The surface this binder covers is built from a strand edge carrying neighbouring glutamates and a tyrosine, a helix that offers another tyrosine and an alanine, and nearby loops, one of which holds a lysine. It belongs to our target, a SnoaL-like domain-containing protein from Bacteroidota. The binder is a nanobody of 126 residues.

Target sequence: MNTQQVANRLVELCRQGENMQALKELYAQDIVSKEMPGSPNEVTSGIDAVIKKSEDWYASVEEYHGGEISEPVVAENHFSCTMKMDCTFKEQGRMQIEEVCVYKVNDGKITEEQFFYSMPN

Starting binder: EVQLVESGGGVVQPGGSLRLSCAASGFTLSSRRMYWYRQAAGIERELIASIIIQNIADYVDSVKGRFTISRDNSENTMYLQMNSLRAEDTGLYYCARRDPRETARGDDDDLEYFYWGQGTLVTVSS

Predicted starting complex, target first:
Amino acid sequence: MNTQQVANRLVELCRQGENMQALKELYAQDIVSKEMPGSPNEVTSGIDAVIKKSEDWYASVEEYHGGEISEPVVAENHFSCTMKMDCTFKEQGRMQIEEVCVYKVNDGKITEEQFFYSMPN
Amino acid sequence: EVQLVESGGGVVQPGGSLRLSCAASGFTLSSRRMYWYRQAAGIERELIASIIIQNIADYVDSVKGRFTISRDNSENTMYLQMNSLRAEDTGLYYCARRDPRETARGDDDDLEYFYWGQGTLVTVSS
């Protein structure tokens, strides 16, 4: 799969609510996942650790109220999209989340991801 | 209006199996965390399992490996498959969802902030 095909497949799976399948299908074993600088879990390496991070995030959710994911924008071996989510979390209550997601592709697999969002003061 | 209707309870021998159903109306079951609780006579309701978005399930230790929670999105229905049943599994089984109110009073122990079904009775006896 080329970068455009990987991007389209990721967005398709996420729109169908198949986010855990996207990790299984599209992510490299040596994936590096990055959050905002200075955040907890700023860097997570390896597919098992990224899966665990995602499972923990979903375990924190009480209810998903809706969201959207943009069409991907592709340049050579990178693509990006925006993701919006309206969620109620078990401990934090209802929150609106918006982020820019950037992905690097190598040999038909995502090898890096980075999420950009506003940090609270 | 939120409604939850449990069914599938009955009388079974120790070591037997039952499958409980929870039919939901007034909301989309698959978009939120759903819970199974049970209540034995003279005891408070206890959480036994939950299922969240992405179909990730969580269980208390006493039922791990014996009970399986699942759901069918096309039927807006949640299930609890109970295998290797024991006498101590006897009780009234409830499906539940949390009231969407914020944390003004609530934690998981405050049963007032849940929507409940009527329950379905499971009796495990020789």

Every structure here is computed, and every change in binding reflects a prediction for that variant, with nothing measured. Residues are numbered sequentially along each chain, not by an antibody scheme.

At the start, the binder's first recognition loop, CDR1, pairs backbone to backbone with target Glu62 and Tyr64. CDR2 gathers around target Tyr58 and reaches Asn19, while CDR3 brings Arg98 to target Glu62. Each step makes one edit to the template, meaning the best design so far.

How would you rate R33T as a change to binding? Most likely beneficial, and by a large predicted margin. In CDR1, Arg33 pairs its backbone with target Glu62 and hydrogen-bonds to the backbone of Ala59, but it also holds a positive charge beside target Lys90. Threonine keeps the pairing and the packing against Glu62 and Lys90, and bonds to the backbone of target Val61 instead. Binder Pro100 now rests against Glu62, although binder Asp99 comes near the similarly charged target Glu63. The gain plausibly comes from relieving repulsion with a small side chain that suits a strand. Thr33 enters the template.

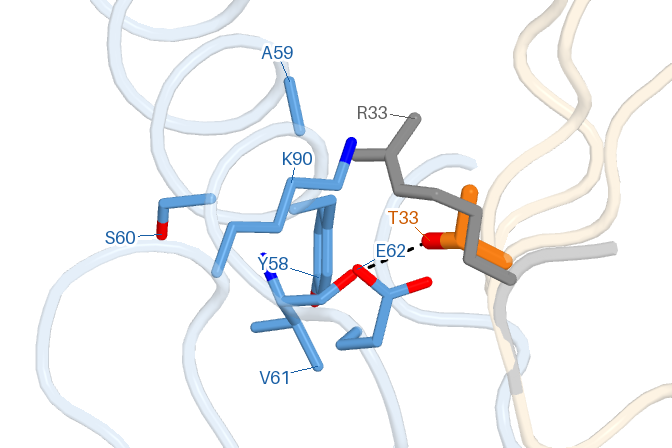
R33T, with the old side chain in gray, the new one in orange, and target Tyr58, Ala59, Ser60, Val61, Glu62 and Lys90 in blue. Each close-up shows one of several predicted models, with close polar atoms joined by dashes; the discussion ignores those that don't recur across predictions.

What verdict describes the predicted effect of R105D on binding? None. Neither arginine nor aspartate keeps a lasting contact with the target from this CDR3 position, which may be why even a reversal of charge passes unnoticed. The template keeps Arg105.

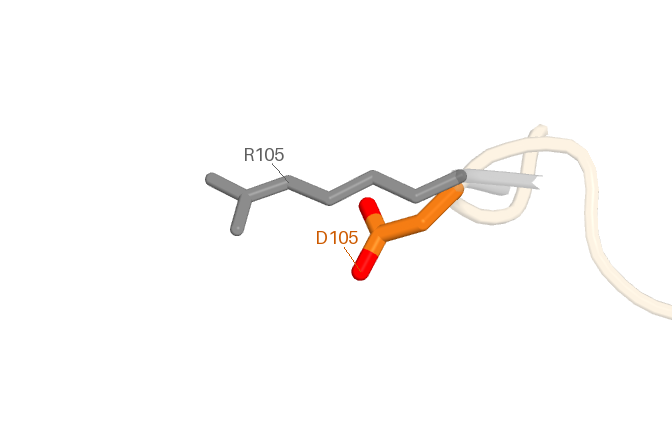
R105D, with no target residue near enough to be drawn.

Does G106D make the binder less sticky toward the target? No, it is predicted to be about equally sticky. Replacing glycine adds a charge and restricts the backbone, but this part of CDR3 does not engage the target before or after. Gly106 stays.

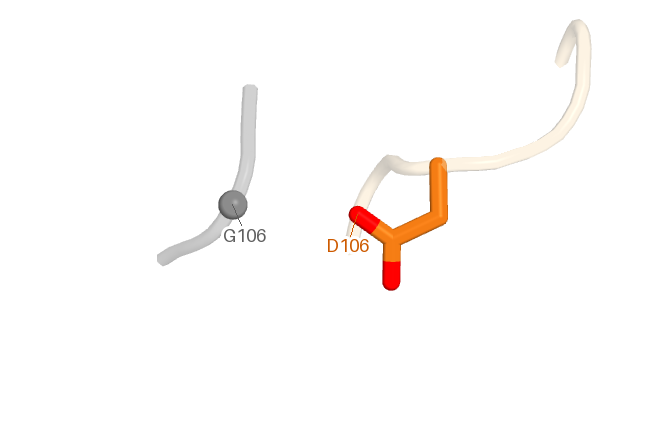
G106D, with the old binder laid onto the new pose and no target residue close enough to show.

True or false: compared with the template, T33H changes binding very little? False; predicted binding deteriorates sharply. Thr33 fits against target Val61, Glu62 and Lys90, whereas the histidine variant cannot be placed reliably on the target, so its contacts are unknown. Since both arginine and histidine fare much worse than threonine, a reasonable inference is that this site prefers a compact side chain. We keep Thr33.

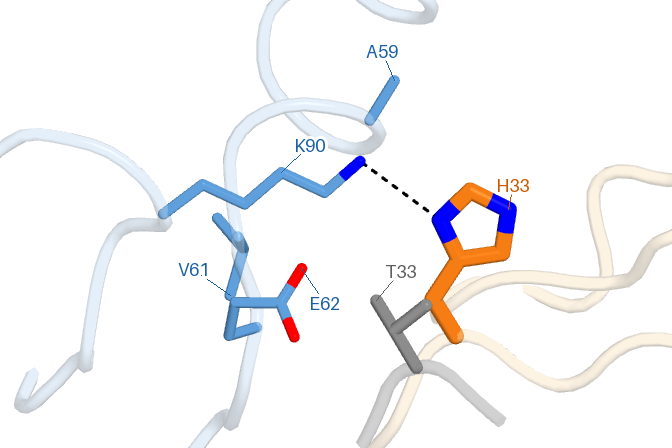
T33H beside target Ala59, Val61, Glu62 and Lys90.

Is S31T deleterious to binding? No, it is computed to be neutral. Ser31 in CDR1 hydrogen-bonds to target Tyr64 through the backbones of both residues, and threonine does the same. A bond between main-chain atoms can evidently survive an added methyl group. The template is unchanged.

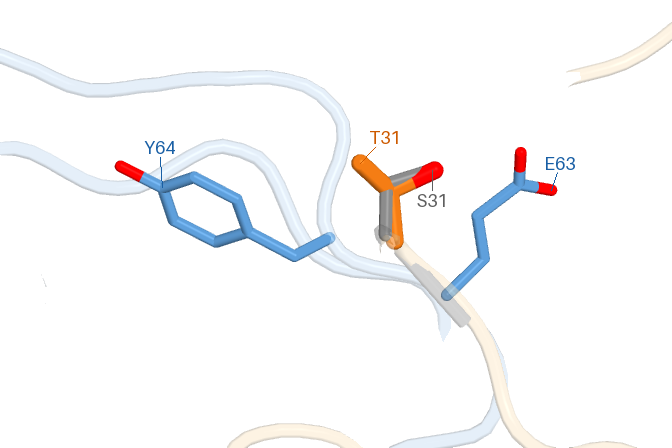
S31T next to target Glu63 and Tyr64.

How should we rate P100S? Harmful, most likely, since predicted binding falls. The ring of Pro100 in CDR3 lies against target Glu62 and Thr88. Serine trades that packing for a hydrogen bond to target Glu63, and binder Tyr35 stops packing against Glu62. Binder Asp99 also moves away from Glu63, yet neither that relief nor the new bond appears to repay the lost fit. Pro100 remains.

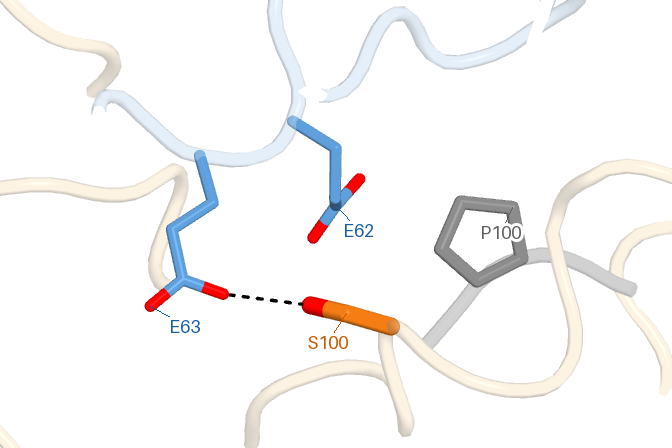
P100S with target Glu62 and Glu63, the old binder superimposed on the new pose.

What does R32A bring for binding? Decline, and the predicted drop is large. Arg32 in CDR1 lies along target Glu62 and Glu63 and forms salt bridges with them. Alanine only touches Glu63, and binder Tyr35 loses its hydrogen bond and packing with Glu62. Binder Arg97 picks up a salt bridge to Glu63 and Asp99 draws away from it, without rescuing the design. This acidic patch seems to want a long, positive side chain at position 32, so we retain arginine.

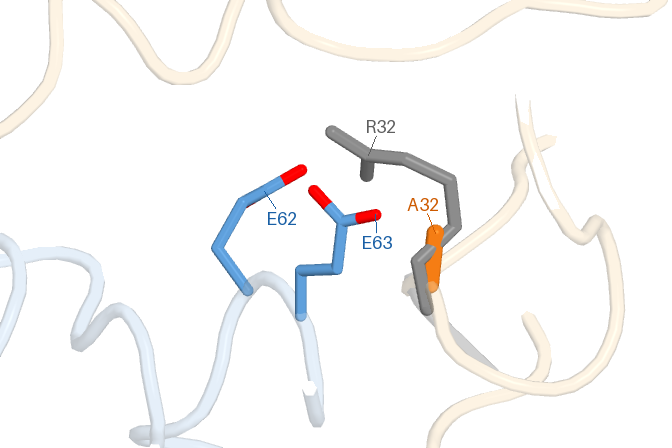
R32A facing target Glu62 and Glu63.

With S31K, does the binder lose any stickiness? No, its modelled grip is about the same. Lysine preserves the backbone bond to target Tyr64, while binder Ile53 loses its contact with that tyrosine. You might expect a positive charge to help near target Glu63, but no salt bridge appears. Ser31 stays in the template.

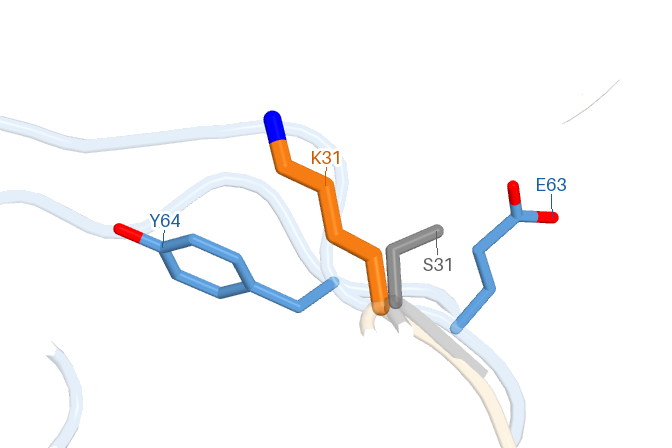
S31K alongside target Glu63 and Tyr64.

Is it true or false that P100A leaves binding much as it is? False; binding is predicted to weaken. Alanine holds no regular contact with the target where proline meets Glu62 and Thr88. As with serine, binder Tyr35 loses its packing against Glu62, and Asp99 leaves the vicinity of target Glu63. A polar and a nonpolar replacement both fall short, suggesting that proline's shape or rigidity is what counts. We keep it.

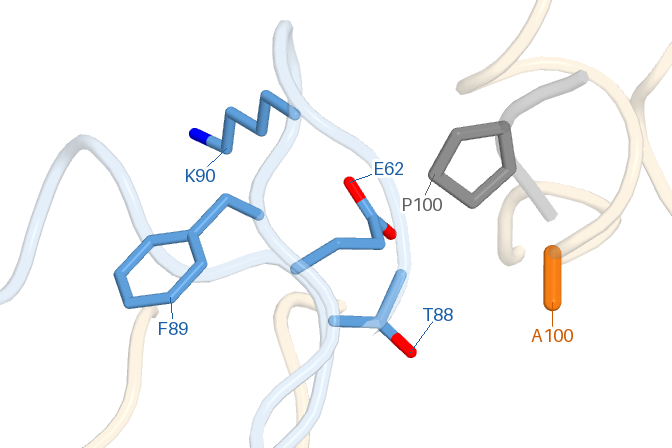
P100A with target Glu62, Thr88, Phe89 and Lys90.

Does S31W harm binding to the target? Yes, it is predicted to be deleterious. Tryptophan retains the backbone bond and adds packing against target Tyr64. Elsewhere, however, binder Ile53 loses its packing with Tyr64, Ile56 with target Tyr58, and Tyr35 with target Glu62. The Ile53 contact also vanishes with lysine at no evident cost, so the wider disturbance from the bulky ring is the likelier cause. The edit is not carried forward.

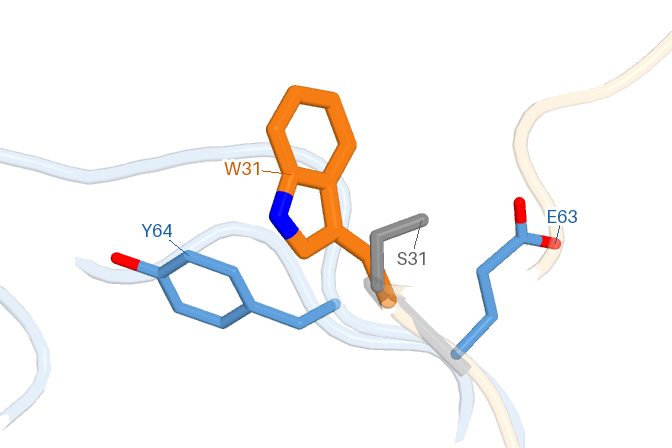
S31W shown with target Glu63 and Tyr64.

What rating would you give I53F? Very harmful, according to the prediction. Ile53 in CDR2 nestles among target Tyr58, Val61 and Tyr64, a hydrophobic patch between helix and strand. With phenylalanine, no trustworthy arrangement of the complex emerges. The rigid ring may be too large for a space that suits isoleucine, though we have no contacts to confirm it. Ile53 is retained.

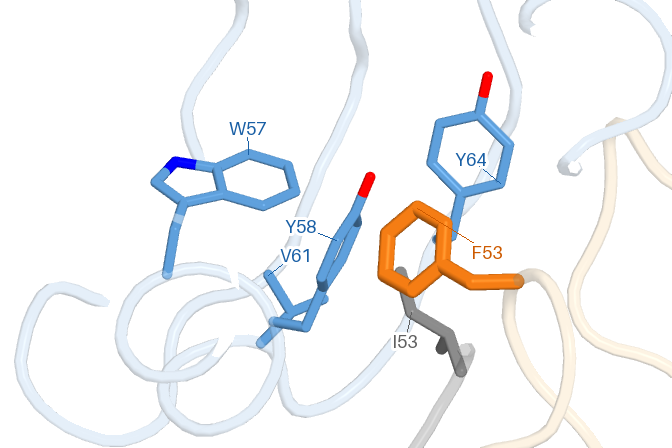
I53F among target Trp57, Tyr58, Val61 and Tyr64.

Can you sum up the consequence of R32S? Decline, with a steep fall in computed binding. Serine has neither the reach nor the charge to reproduce arginine's salt bridges to target Glu62 and Glu63, and the variant's position on the target is too uncertain to read. Together with the alanine result, this supports a central role for Arg32, which stays.

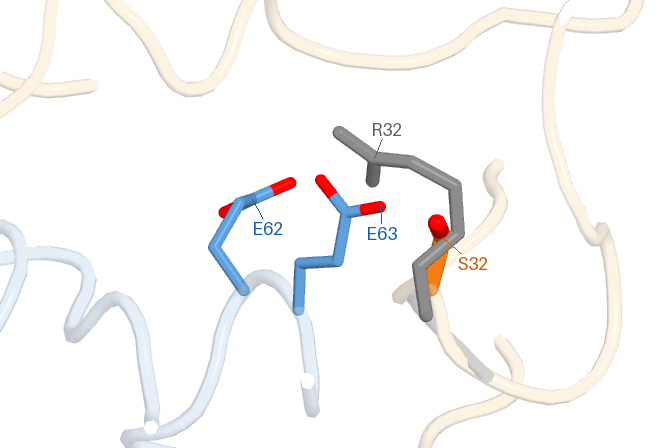
R32S near target Glu62 and Glu63.

Would you expect a less sticky binder from S31N? The prediction is for one about as sticky as the template. Asparagine makes the same backbone bond to target Tyr64 as serine. Position 31 thus seems to work through its main chain, accepting threonine, lysine and asparagine, though not the bulk of tryptophan. We continue with serine.

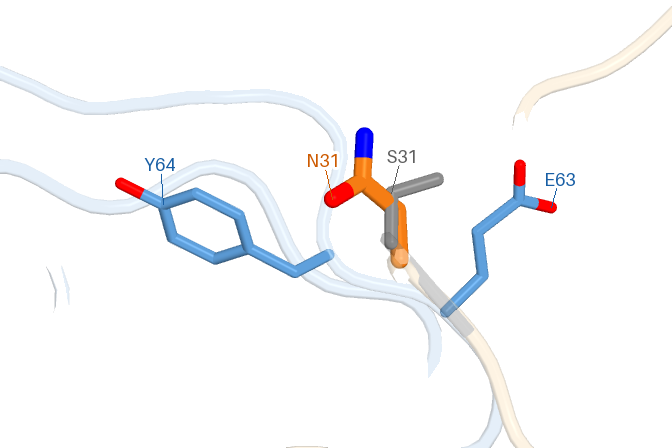
S31N beside target Glu63 and Tyr64.

True or false: D58E makes little difference to binding? False; predicted binding improves. Binder Asp58 in CDR2 has no persistent contact with the target, and glutamate, with the same charge on a longer arm, just grazes target Ala59. The extra reach may help, but so faint a contact does not really explain the gain. Glu58 joins Thr33 in the template.

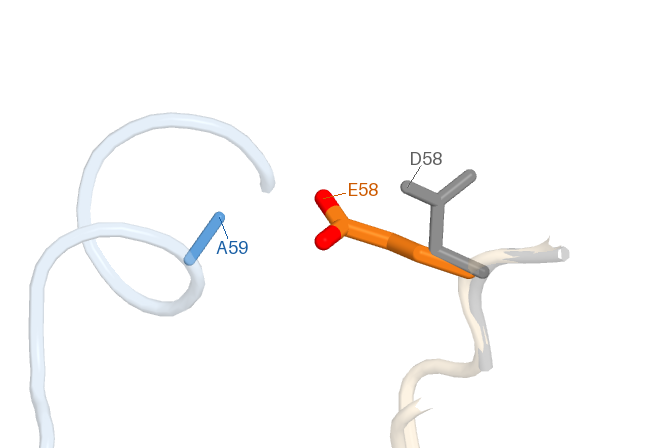
D58E with target Ala59.

Is A104E detrimental to binding? No, its expected effect is neutral. Neither alanine nor glutamate settles against the target here. As at positions 105 and 106, an acidic side chain seems to be tolerated in a stretch of CDR3 that lies outside the interface. The template keeps Ala104.

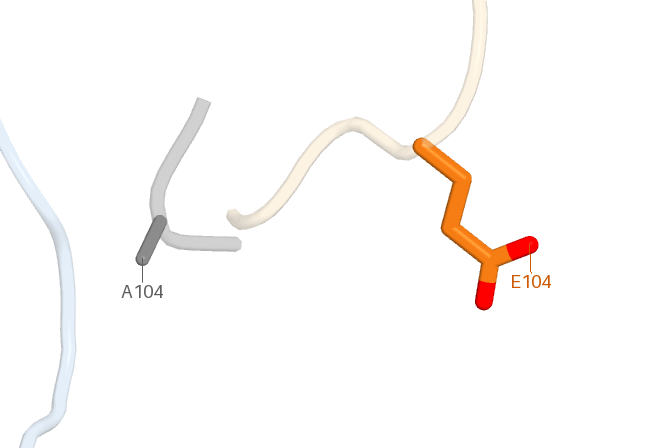
A104E, with the old binder overlaid on the new pose and no target residue within drawing distance.

How does I52Q rate as a change to binding? Beneficial, most likely, as it is predicted to bind better than the template. Ile52 in CDR2 sits against target Tyr58 and Ala59, and glutamine sits against the same residues, while binder Ile56 loses its contact with Tyr58. A flexible, polar side chain may suit this part of the helix, but no new hydrogen bond appears, and the contacts leave the improvement unexplained. Gln52 is carried forward.

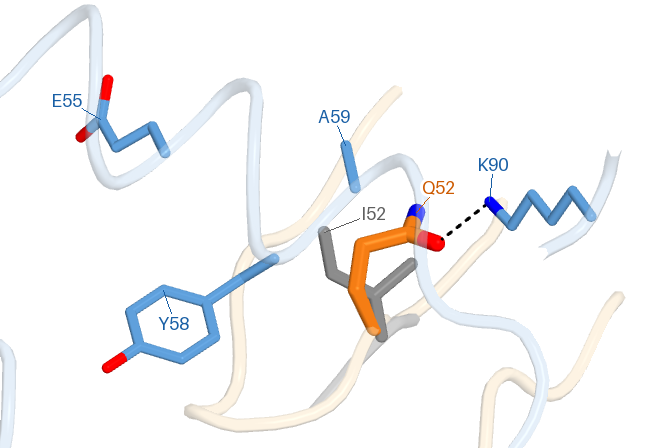
I52Q with target Glu55, Tyr58, Ala59 and Lys90.

The best design of the series combines R33T, D58E and I52Q. Its modelled interface is confident, and it is predicted to bind far better than the start.

Final binder: EVQLVESGGGVVQPGGSLRLSCAASGFTLSSRTMYWYRQAAGIERELIASIQIQNIAEYVDSVKGRFTISRDNSENTMYLQMNSLRAEDTGLYYCARRDPRETARGDDDDLEYFYWGQGTLVTVSS

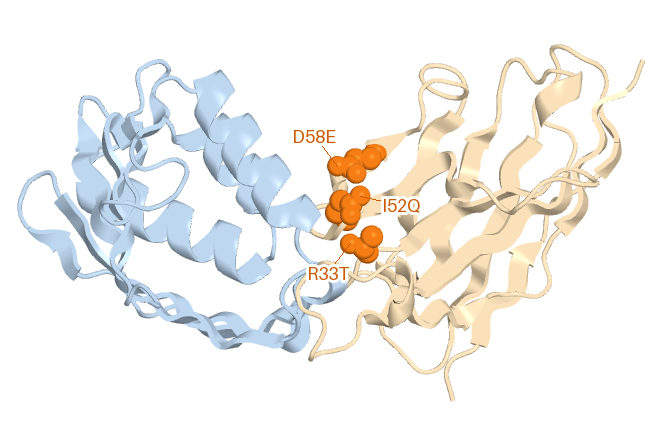
The whole final complex, with the target in pale blue, the binder in pale orange, and the side chains that differ from the start as orange spheres.

What, then, does this target want from a binder? The predictions favor a CDR1 backbone paired with the target strand at Glu62 and Tyr64, a long, positive arginine at binder position 32 for target Glu62 and Glu63, and a compact, uncharged threonine at 33 beside target Lys90. They favor branched, hydrophobic isoleucine at 53 for the patch of target Tyr58, Val61 and Tyr64, and proline at 100 against target Glu62 and Thr88. Binder Gln52 and Glu58 are also preferred, for less clear reasons. Binder Tyr35 and Arg98 hold target Glu62, and binder Gln54 bonds to the region around target Asn19, although no step tests these positions.

The predictions argue against arginine or histidine at binder position 33, small uncharged residues at 32, phenylalanine at 53, tryptophan at 31, and giving up the proline at 100. They are largely indifferent to the other substitutions tried at 31 and to an acidic residue at 104, 105 or 106.